Designing a minibinder against ThiJ

The target, bacterial thiamine biosynthesis protein ThiJ or possibly one domain of it: MILFLLPAGDYDPTEAAVPWAALHDAGFEVRFATPGGKVALADPRLTDLGFSWLSPWLMTRRAELAAYRRLTGDPSFLAPSSYAEVDPTGITGLFVPGGHAPGMRTMLEDSTAQQLFARAILQGLPVGAVCHGVLLAARAEDPATGRSVLHGRRTTALTSLLELTGWNLTRFWLGRYYRTYRTTVQQEVTAALADPRHFLAGPPLPVRDTAARPGRGFTVRDGNYVSARWPGDCHRLAADYLALVRSHAAAGRADRSARDRPDAGVRSLGRAEGSGSRGTEDVVEVRGE

The starting binder, 63 residues long: MDEKEEKDMSILFQIVQMFVASKNPKELKKVAKEIKEQMKKNDFNPHIEKFLKRLLKEAESKI

Co-folded model of the target and the binder:
């Protein structure tokens, strides 16, 4: 089953609902883990309360809000586990949405959530993170090295430009509500990397993607790990993460079939003639040491 | 939303990004100049005008 880690509330509805809808509609089982195992709702500013005269530009767009409303009716979403109740051996993929609002701290600072992330990414499971969700990855420690699991990886996250622009648009009446931490997401994530150039910020003027135009989004893939910056990348992120999940599931079926054959999996490990893109992904997995 | 409102918000967004990207008083002077020029060229609604005036005052205080 695919596990979504959510804070107690205040996550971005697009960053949760768009990846969820892609996985759910493709027939994958999705489950949720939250602080205390309680139902967690998205940032109410983005779904309901708005931003006064800025609402037409800052609120969740209609299609993505509809996906969120559909998510909130899902039986698995309405019956989450606590982080501690999760059986990690049942996880076949992990996804971590972000959000600017203060409730995000309930996940980002939780050591059990950090350990679930570290376990999943180091096991080679499909792992996705977006926006502030990448802070969970940066804070997740590899027990073998004592460093972030992102140390040798390429990643993106909420960029300082996007983060500080959003805060500056709202701070005259919302104060620091959209400054989760004093350092930006990009600053903290970059500090966790072996090389600051491995933070890939993408185009400086980002274009919002849609379901019809997911190619407008920007994602970074590093082996089993895919990351994105903001809600405007989430249709592409959902497509890229779904592709990782499908590839992992297909590889697992092939390995089980090889073990069941009388003449052993020597031949069943043969793949269709490969492309260069699989070679590139193998090089990226060197980090998963 | 009409084309004027969309254009005005694009200008506001770009100005805020220039302000965010500014690292020194010389770059903040450019932001202040851009705010003044855009307010002279455009008939912004009262919300945008008030926002830009507050941002201009803040930029000028840091020069």
């Amino acid at each position: 089953m695919i596990l979504f880690l959510l804070p107690a509330g205040d996550y971005d509805p697009t960053e949760a609902a768009v990846p969820w809808a892609a996985l759910h509609d493709a027939g994958f089982e999705v489950r949720f883990a939250t602080p205390g195992g309680k139902v967690a709702l998205a940032d109410p500013r983005l779904t309901d309360l708005g931003f006064s005269w800025l609402s037409p530009w800052l609120m969740t767009r209609r299609a993505e809000l509809a996906a969120y409303r559909r998510l909130t009716g899902d039986p698995s979403f309405l019956a989450p586990s606590s982080y501690a109740e999760v059986d990690p051996t049942g996880i076949t993929g992990l996804f971590v949405p972000g959000g600017h609002a203060p409730g995000m701290r309930t996940m980002l600072e939780d050591s059990t959530a950090q350990q679930l992330f570290a376990r999943a990414i180091l096991q080679g499971l499909p792992v996705g993170a977006v926006c502030h969700g990448v802070l969970l990855a940066a804070r997740a420690e590899d027990p073998a090295t004592g460093r972030s699991v992102l140390h040798g990886r390429r990643t993106t996250a909420l960029t300082s430009l996007l983060e500080l622009t959003g805060w500056n648009l709202t701070r005259f009446w919302l104060g620091r509500y959209y400054r989760t931490y004093r350092t930006t997401v990009q600053q903290e994530v970059t500090a966790a990397l072996a090389d600051p150039r491995h933070f890939l910020a993408g185009p400086p003027l980002p274009v919002r993607d849609t379901a019809a135009r997911p190619g407008r989004g920007f994602t970074v893939r590093d082996g089993n790990y895919v990351s994105a910056r903001w809600p405007g990348d989430c249709h592409r992120l959902a497509a890229d993460y779904l592709a990782l999940v499908r590839s992992h599931a297909a590889a697992g079926r092939a390995d089980r079939s090889a073990r069941d054959r009388p003449d052993a999996g020597v031949r069943s490990l043969g793949r269709a003639e490969g492309s260069g893109s699989r070679g590139t992904e193998d090089v990226v997995e060197v980090r998963g040491e | 939303m009409d084309e004027k409102e969309e254009k005005d918000m694009s200008i506001l967004f770009q100005i805020v990004q220039m302000f965010v990207a500014s690292k020194n008083p010389k770059e903040l002077k450019k932001v202040a100049k851009e705010i003044k020029e855009q307010m002279k060229k455009n008939d912004f609604n009262p919300h945008i005008e008030k926002f830009l005036k507050r941002l201009l005052k803040e930029a000028e205080s840091k020069i």

The site is largely hydrophobic. The target's W53, L54, P56 and W57 form one side, and a helix carrying L161, L164, T165, N168 and L169 forms the other, with R171, F172 and the P204–P206 loop nearby. The binder meets it mainly through helix 1 (including positions 9 to 20) and helix 3 (including 47 to 58). All structures and outcomes here are computed, with no measured affinity behind them. Each round edits the binder's current lead, initially the starting design.

Round 1. Would M9V with F19T help or hurt the interaction? Prediction: Hurt. The binder's M9 reaches the target's W53, L54 and W57, whereas the shorter valine keeps only W57. T19 also gives up the contact F19 makes with the target's N168. Lost side-chain reach probably costs packing, though either edit could be responsible.

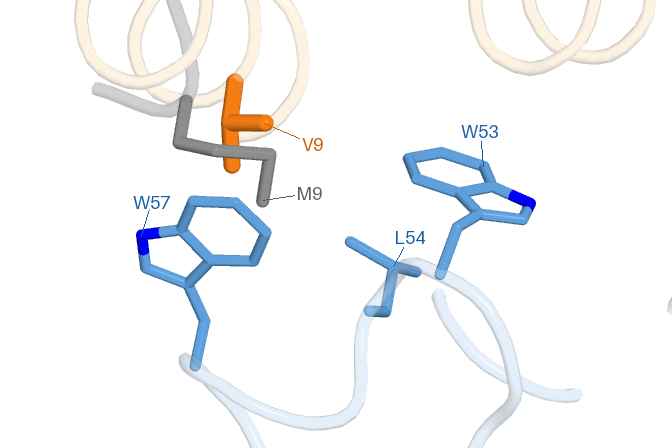
M9V beside the target's W53, L54 and W57, with the old side chain gray, the new one orange and target residues blue. Only one of the repeated predictions is pictured each time, with dashes for its possible hydrogen bonds; the text follows the consensus of the predictions, so the two can differ.

Round 2. Could you say whether V16T, V20Q and E58D are favourable together? Prediction: No, strongly unfavourable. No reliable bound arrangement emerges. In the lead, both valines rest against the target's L161–L169 helix, and E58 forms a salt bridge with its R171. Added polarity or a shortened acid could disturb these contacts, but the cause is unresolved.

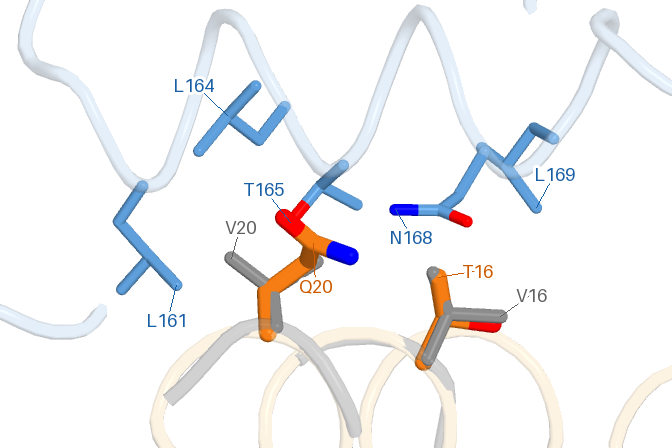
V20Q and V16T beside the target's L161, L164, T165, N168 and L169.

Round 3. True or false: the F13L, V20L, F51L variant is predicted to bind less tightly than the current lead. Prediction: True. L13 and L51 keep their predecessors' partners, while L20 trades the target's L161 and N168 for T165. The binder's L12, Q17 and F19 each lose a contact too, suggesting that helix 1 sits less snugly.

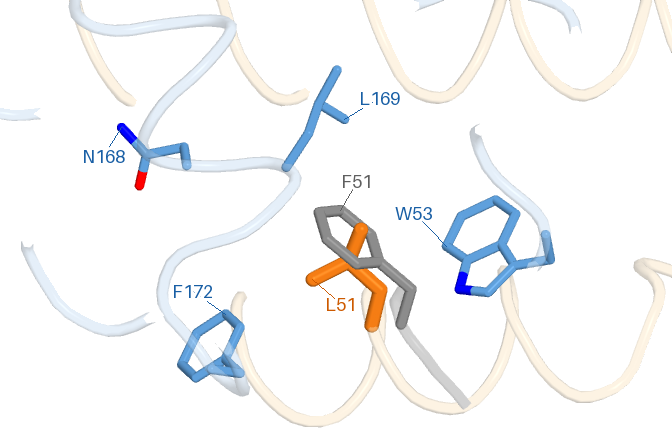
F51L beside the target's W53, N168, L169 and F172.

Round 4. Is binding gained or reduced with M9F, F13Y and V16T? Prediction: Gained, and this becomes the current lead. F9 leaves the target's W53 but lies against L54 and W57. Where F13 touches only L169, Y13 also reaches T165, L205 and P206, and T16 keeps valine's partners. The binder's Q14 now meets L205 and its Q17 hydrogen-bonds to the P204 backbone, although F19 loses N168. Engaging this loop plausibly helps, but the edits share the credit.

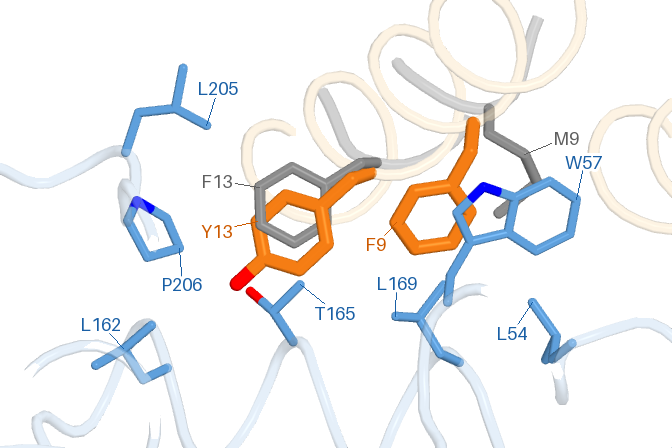
F13Y and M9F among the target's L54, W57, T165, L169, L205 and P206.

Round 5. Would Q17M, H47P and K53R help or hurt? Prediction: Hurt, badly. M17 touches the target's L161, T165 and L205, but its side chain cannot make glutamine's hydrogen bond to P204. P47 still meets the target's W53, though proline may strain helix 3. The binder's position 53 has no lasting contact either way.

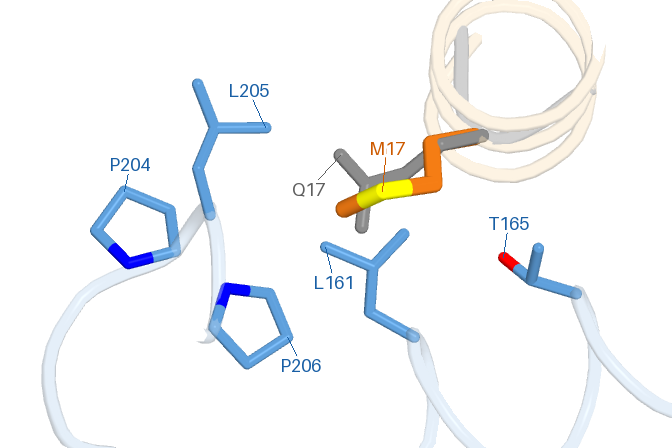
Q17M beside the target's L161, T165 and P204–P206 loop.

Round 6. Are F9S, L12V and Q14L a favourable change? Prediction: No, highly unfavourable. The variant finds no convincing placement on the target. F9 and L12 in the lead cover the target's W53, L54, W57 and L169, so shrinking both probably removes important hydrophobic packing. Q14L, next to the target's L205, cannot be judged separately.

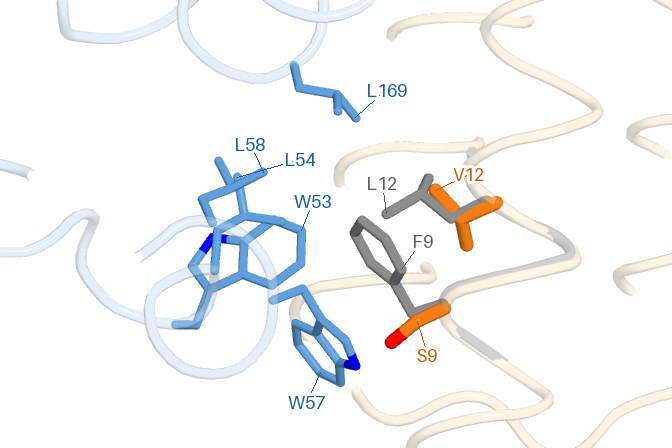
F9S and L12V laid onto the lead's pose, near the target's W53, L54, W57 and L169.

Round 7. True or false: V20S, I48M and R54K weaken predicted binding. Prediction: False; it tightens, and all three carry forward. S20 keeps the target's L164 and turns valine's simple contact with N168 into a hydrogen bond. The longer M48 adds W57 to W53, while K54 stays on F172. Elsewhere, the binder's E6 hydrogen-bonds to W57 and F19 regains N168, though L12 loses L169 and Q14 loses L205. The new bonds and wider tryptophan coverage may outweigh those losses.

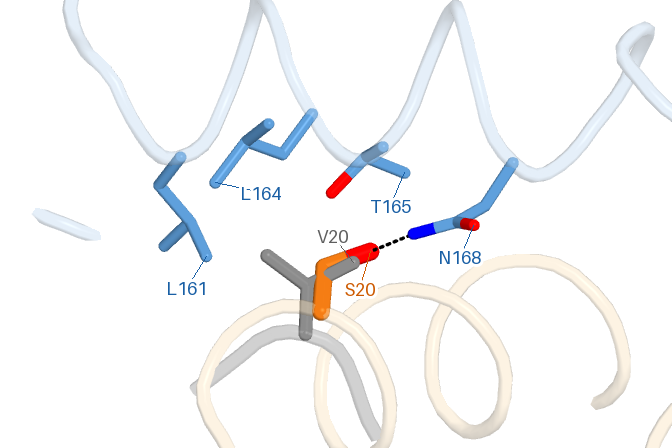
V20S beside the target's L161, L164, T165 and N168.

Round 8. Is binding gained or reduced with M1P, T16V and K54I? Prediction: Neither; it is about unchanged, so the lead stays. Each new residue keeps the same target partners: P56 and W57 for P1, in the binder's opening loop; T165, N168 and L169 for V16; F172 for I54. Valine and threonine are similarly shaped, which may matter more here than the hydroxyl.

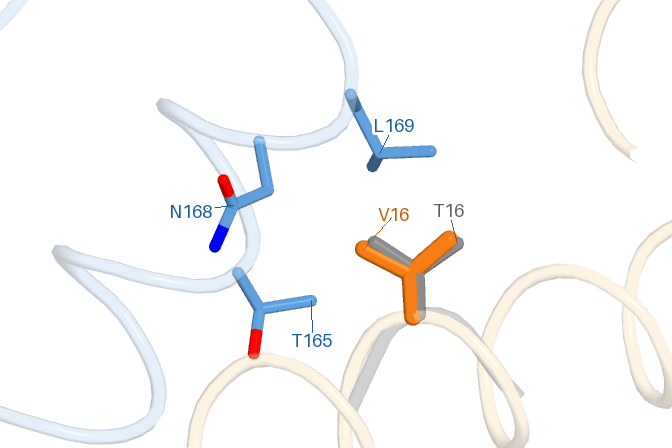
T16V beside the target's T165, N168 and L169.

Round 9. Would Q17A, F19L and F51M help or hurt? Prediction: Hurt. Q17 rests on the target's L161, which alanine only grazes. L19 loses N168, and M51 keeps W53 and L169 but loses F172. Thinner packing at all three positions is a likely explanation.

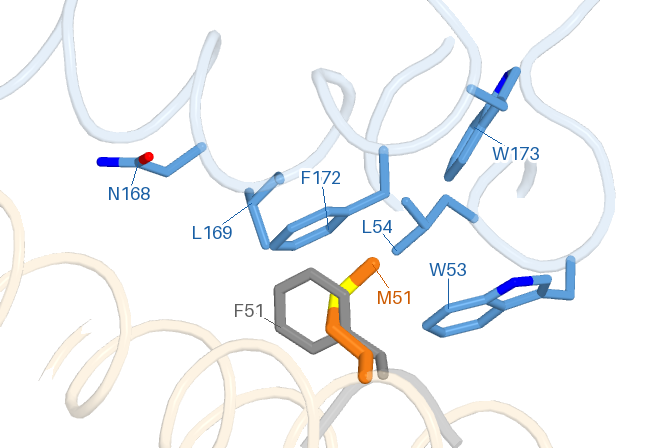
F51M among the target's W53, L169, F172 and neighbouring residues.

Round 10. Is S20V with M48Y favourable? Prediction: No, unfavourable. Valine adds contact with the target's L161 but cannot hydrogen-bond to N168. Y48 stays on W53 and hydrogen-bonds to W57 instead of packing against it, while the binder's E6 loses its own bond to W57. The result fits a preference for serine at 20, without isolating it.

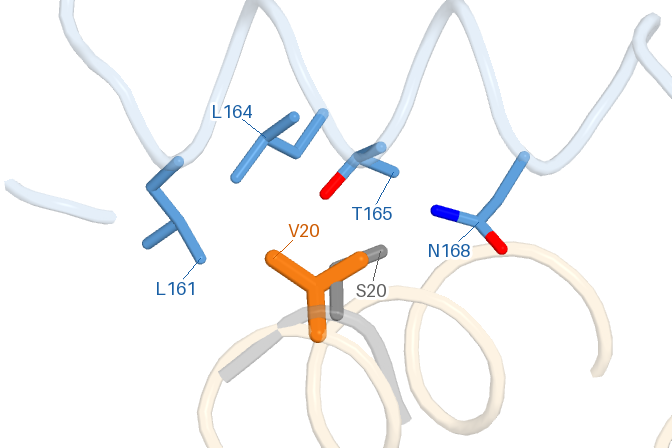
S20V beside the target's L161, L164, T165 and N168.

Round 11. True or false: the T16N, K54R variant is expected to bind less tightly. Prediction: True, by a wide margin. N16 hydrogen-bonds to the backbone of the target's T165 but gives up threonine's packing on T165, N168 and L169, and the binder's F19 also loses N168. R54 still meets F172, as it does in earlier leads, so the lost fit at 16 is the likelier cause.

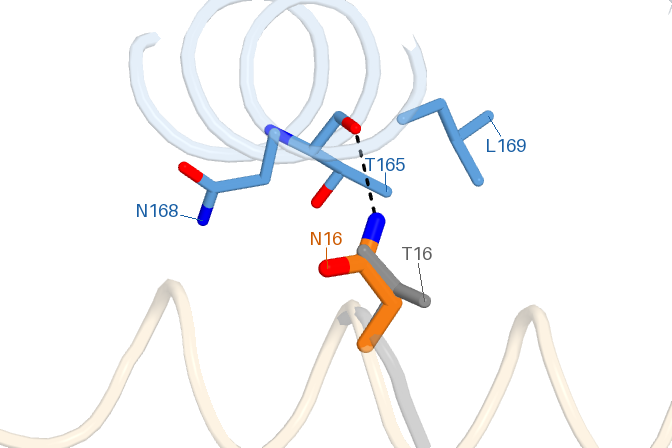
T16N beside the target's T165, N168 and L169.

Round 12. Is binding gained or reduced with E6L and K54N? Prediction: Neither, really, and the lead stands. L6, on helix 1, only brushes the target's W57, to which glutamate hydrogen-bonds. N54 keeps F172. Neither that bond nor a positive charge at 54 appears essential.

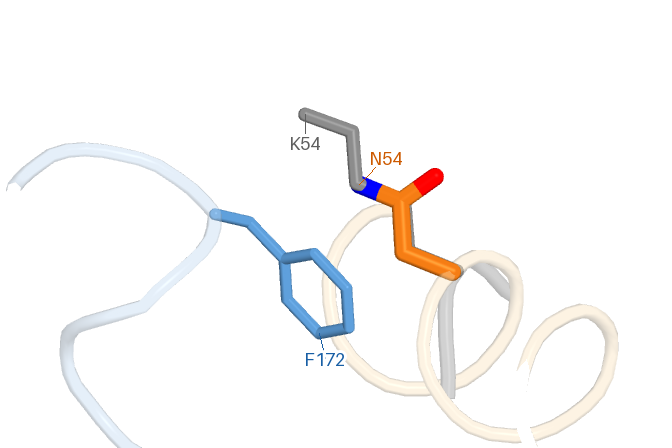
K54N beside the target's F172.

Round 13. Would F9E with K54Q help or hurt? Prediction: Hurt, severely. The modelled complex is too uncertain to show contacts. Glutamate replaces a ring lying on the target's L54 and W57, where a charge would be costly to bury. Since position 54, on F172, accepts the related asparagine, F9E is the stronger suspect.

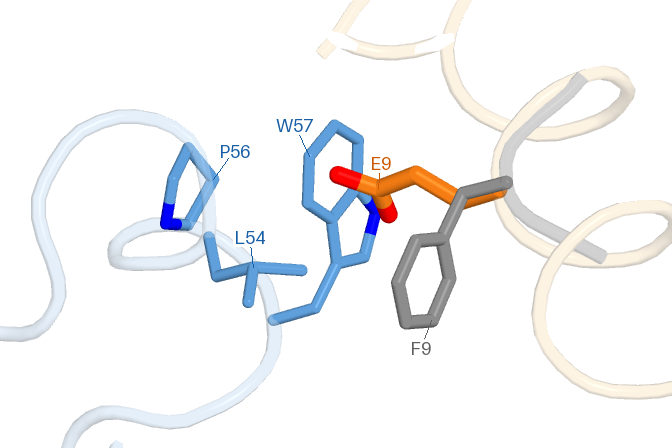
F9E laid onto the lead's pose, near the target's L54, P56 and W57.

Round 14. Could you say whether M1P with F51H is favourable? Prediction: Yes, favourable, and it becomes the current lead. P1 keeps the target's P56 and W57, and H51 keeps W53, L169 and F172, so these contacts do not explain the gain. M1P is also in the neutral round 8, which points tentatively to histidine, a flat ring like phenylalanine but more polar.

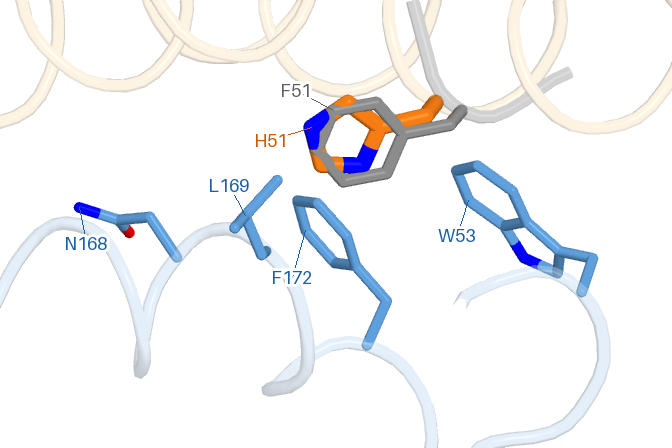
F51H beside the target's W53, N168, L169 and F172.

Round 15. True or false: F9M, S20A and K54G loosen predicted binding. Prediction: True, greatly. M9 touches the target's L54 as well as W57, but lacks a ring. A20 stays against L164 while losing serine's hydrogen bonds to N168 and the L164 backbone. G54 hardly reaches F172 and may destabilize helix 3. All three could contribute.

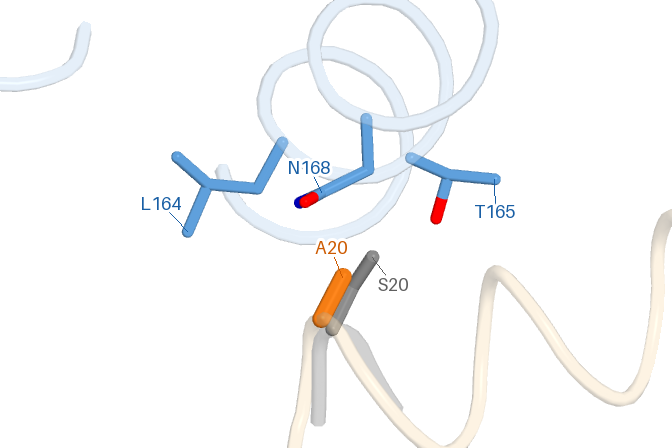
S20A beside the target's L164, T165 and N168.

Round 16. Is binding gained or reduced with F9I and K54F? Prediction: Sharply reduced. No dependable binding position is found. Branched isoleucine may cover the target's W57 less well than a flat ring does, echoing valine in round 1, although a bulky F54 could also crowd the target's F172.

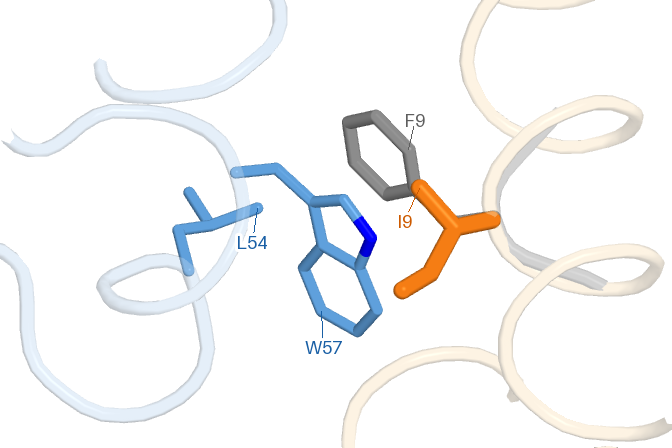
F9I laid onto the lead's pose, near the target's L54 and W57.

Round 17. Would Q17R with H47N help or hurt? Prediction: Neither, really, so they are not kept. R17 preserves glutamine's contact with the target's L161 and its hydrogen bond to the P204 backbone, and adds L205. N47 stays on W53. Either long hydrogen-bond donor seems to serve at 17.

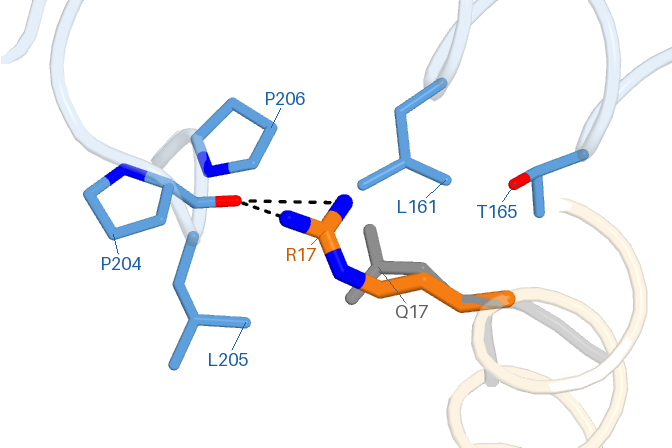
Q17R beside the target's L161, T165 and P204–P206 loop.

The best design overall comes from round 14 and carries M1P, M9F, F13Y, V16T, V20S, I48M, F51H and R54K. Its interface is modelled with confidence, and it is predicted to bind far better than the start.

Its sequence: PDEKEEKDFSILYQITQMFSASKNPKELKKVAKEIKEQMKKNDFNPHMEKHLKKLLKEAESKI

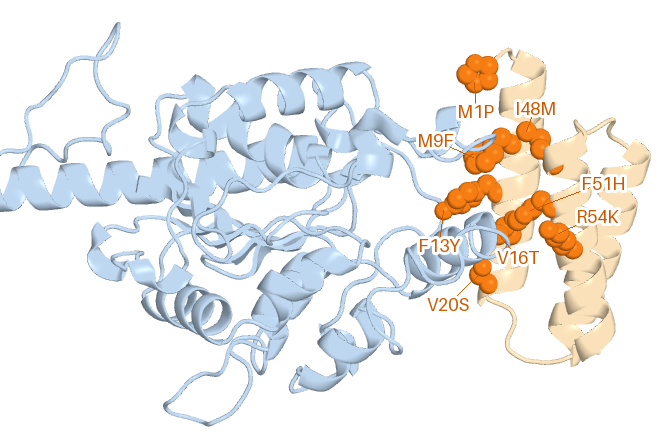
The final complex, with the target pale blue, the binder pale orange and side chains that differ from the start as orange spheres.

What does this target want from a binder? Allowing for edits tested only in groups, the predictions favor hydrophobic cover for its two tryptophans: phenylalanine at binder position 9 on W57, leucine at 12 on W53, and methionine at 48 across both. Against the target's L161–L169 helix, they favor tyrosine at 13 extending to P206, compact threonine or valine at 16, phenylalanine at 19, and serine at 20 bonding to N168 and the L164 backbone. Position 17 suits glutamine or arginine, able to reach the P204 backbone. On helix 3, they favor a ring at 51, preferably histidine, among the target's W53, L169 and F172, and the final design retains E58's salt bridge to R171.

Binder positions 6 and 54 look more forgiving, the latter accepting lysine, isoleucine or asparagine. The predictions argue against small, branched or charged residues at 9, asparagine at 16 and losing the hydroxyl at 20, and more tentatively against proline at 47 or glycine at 54.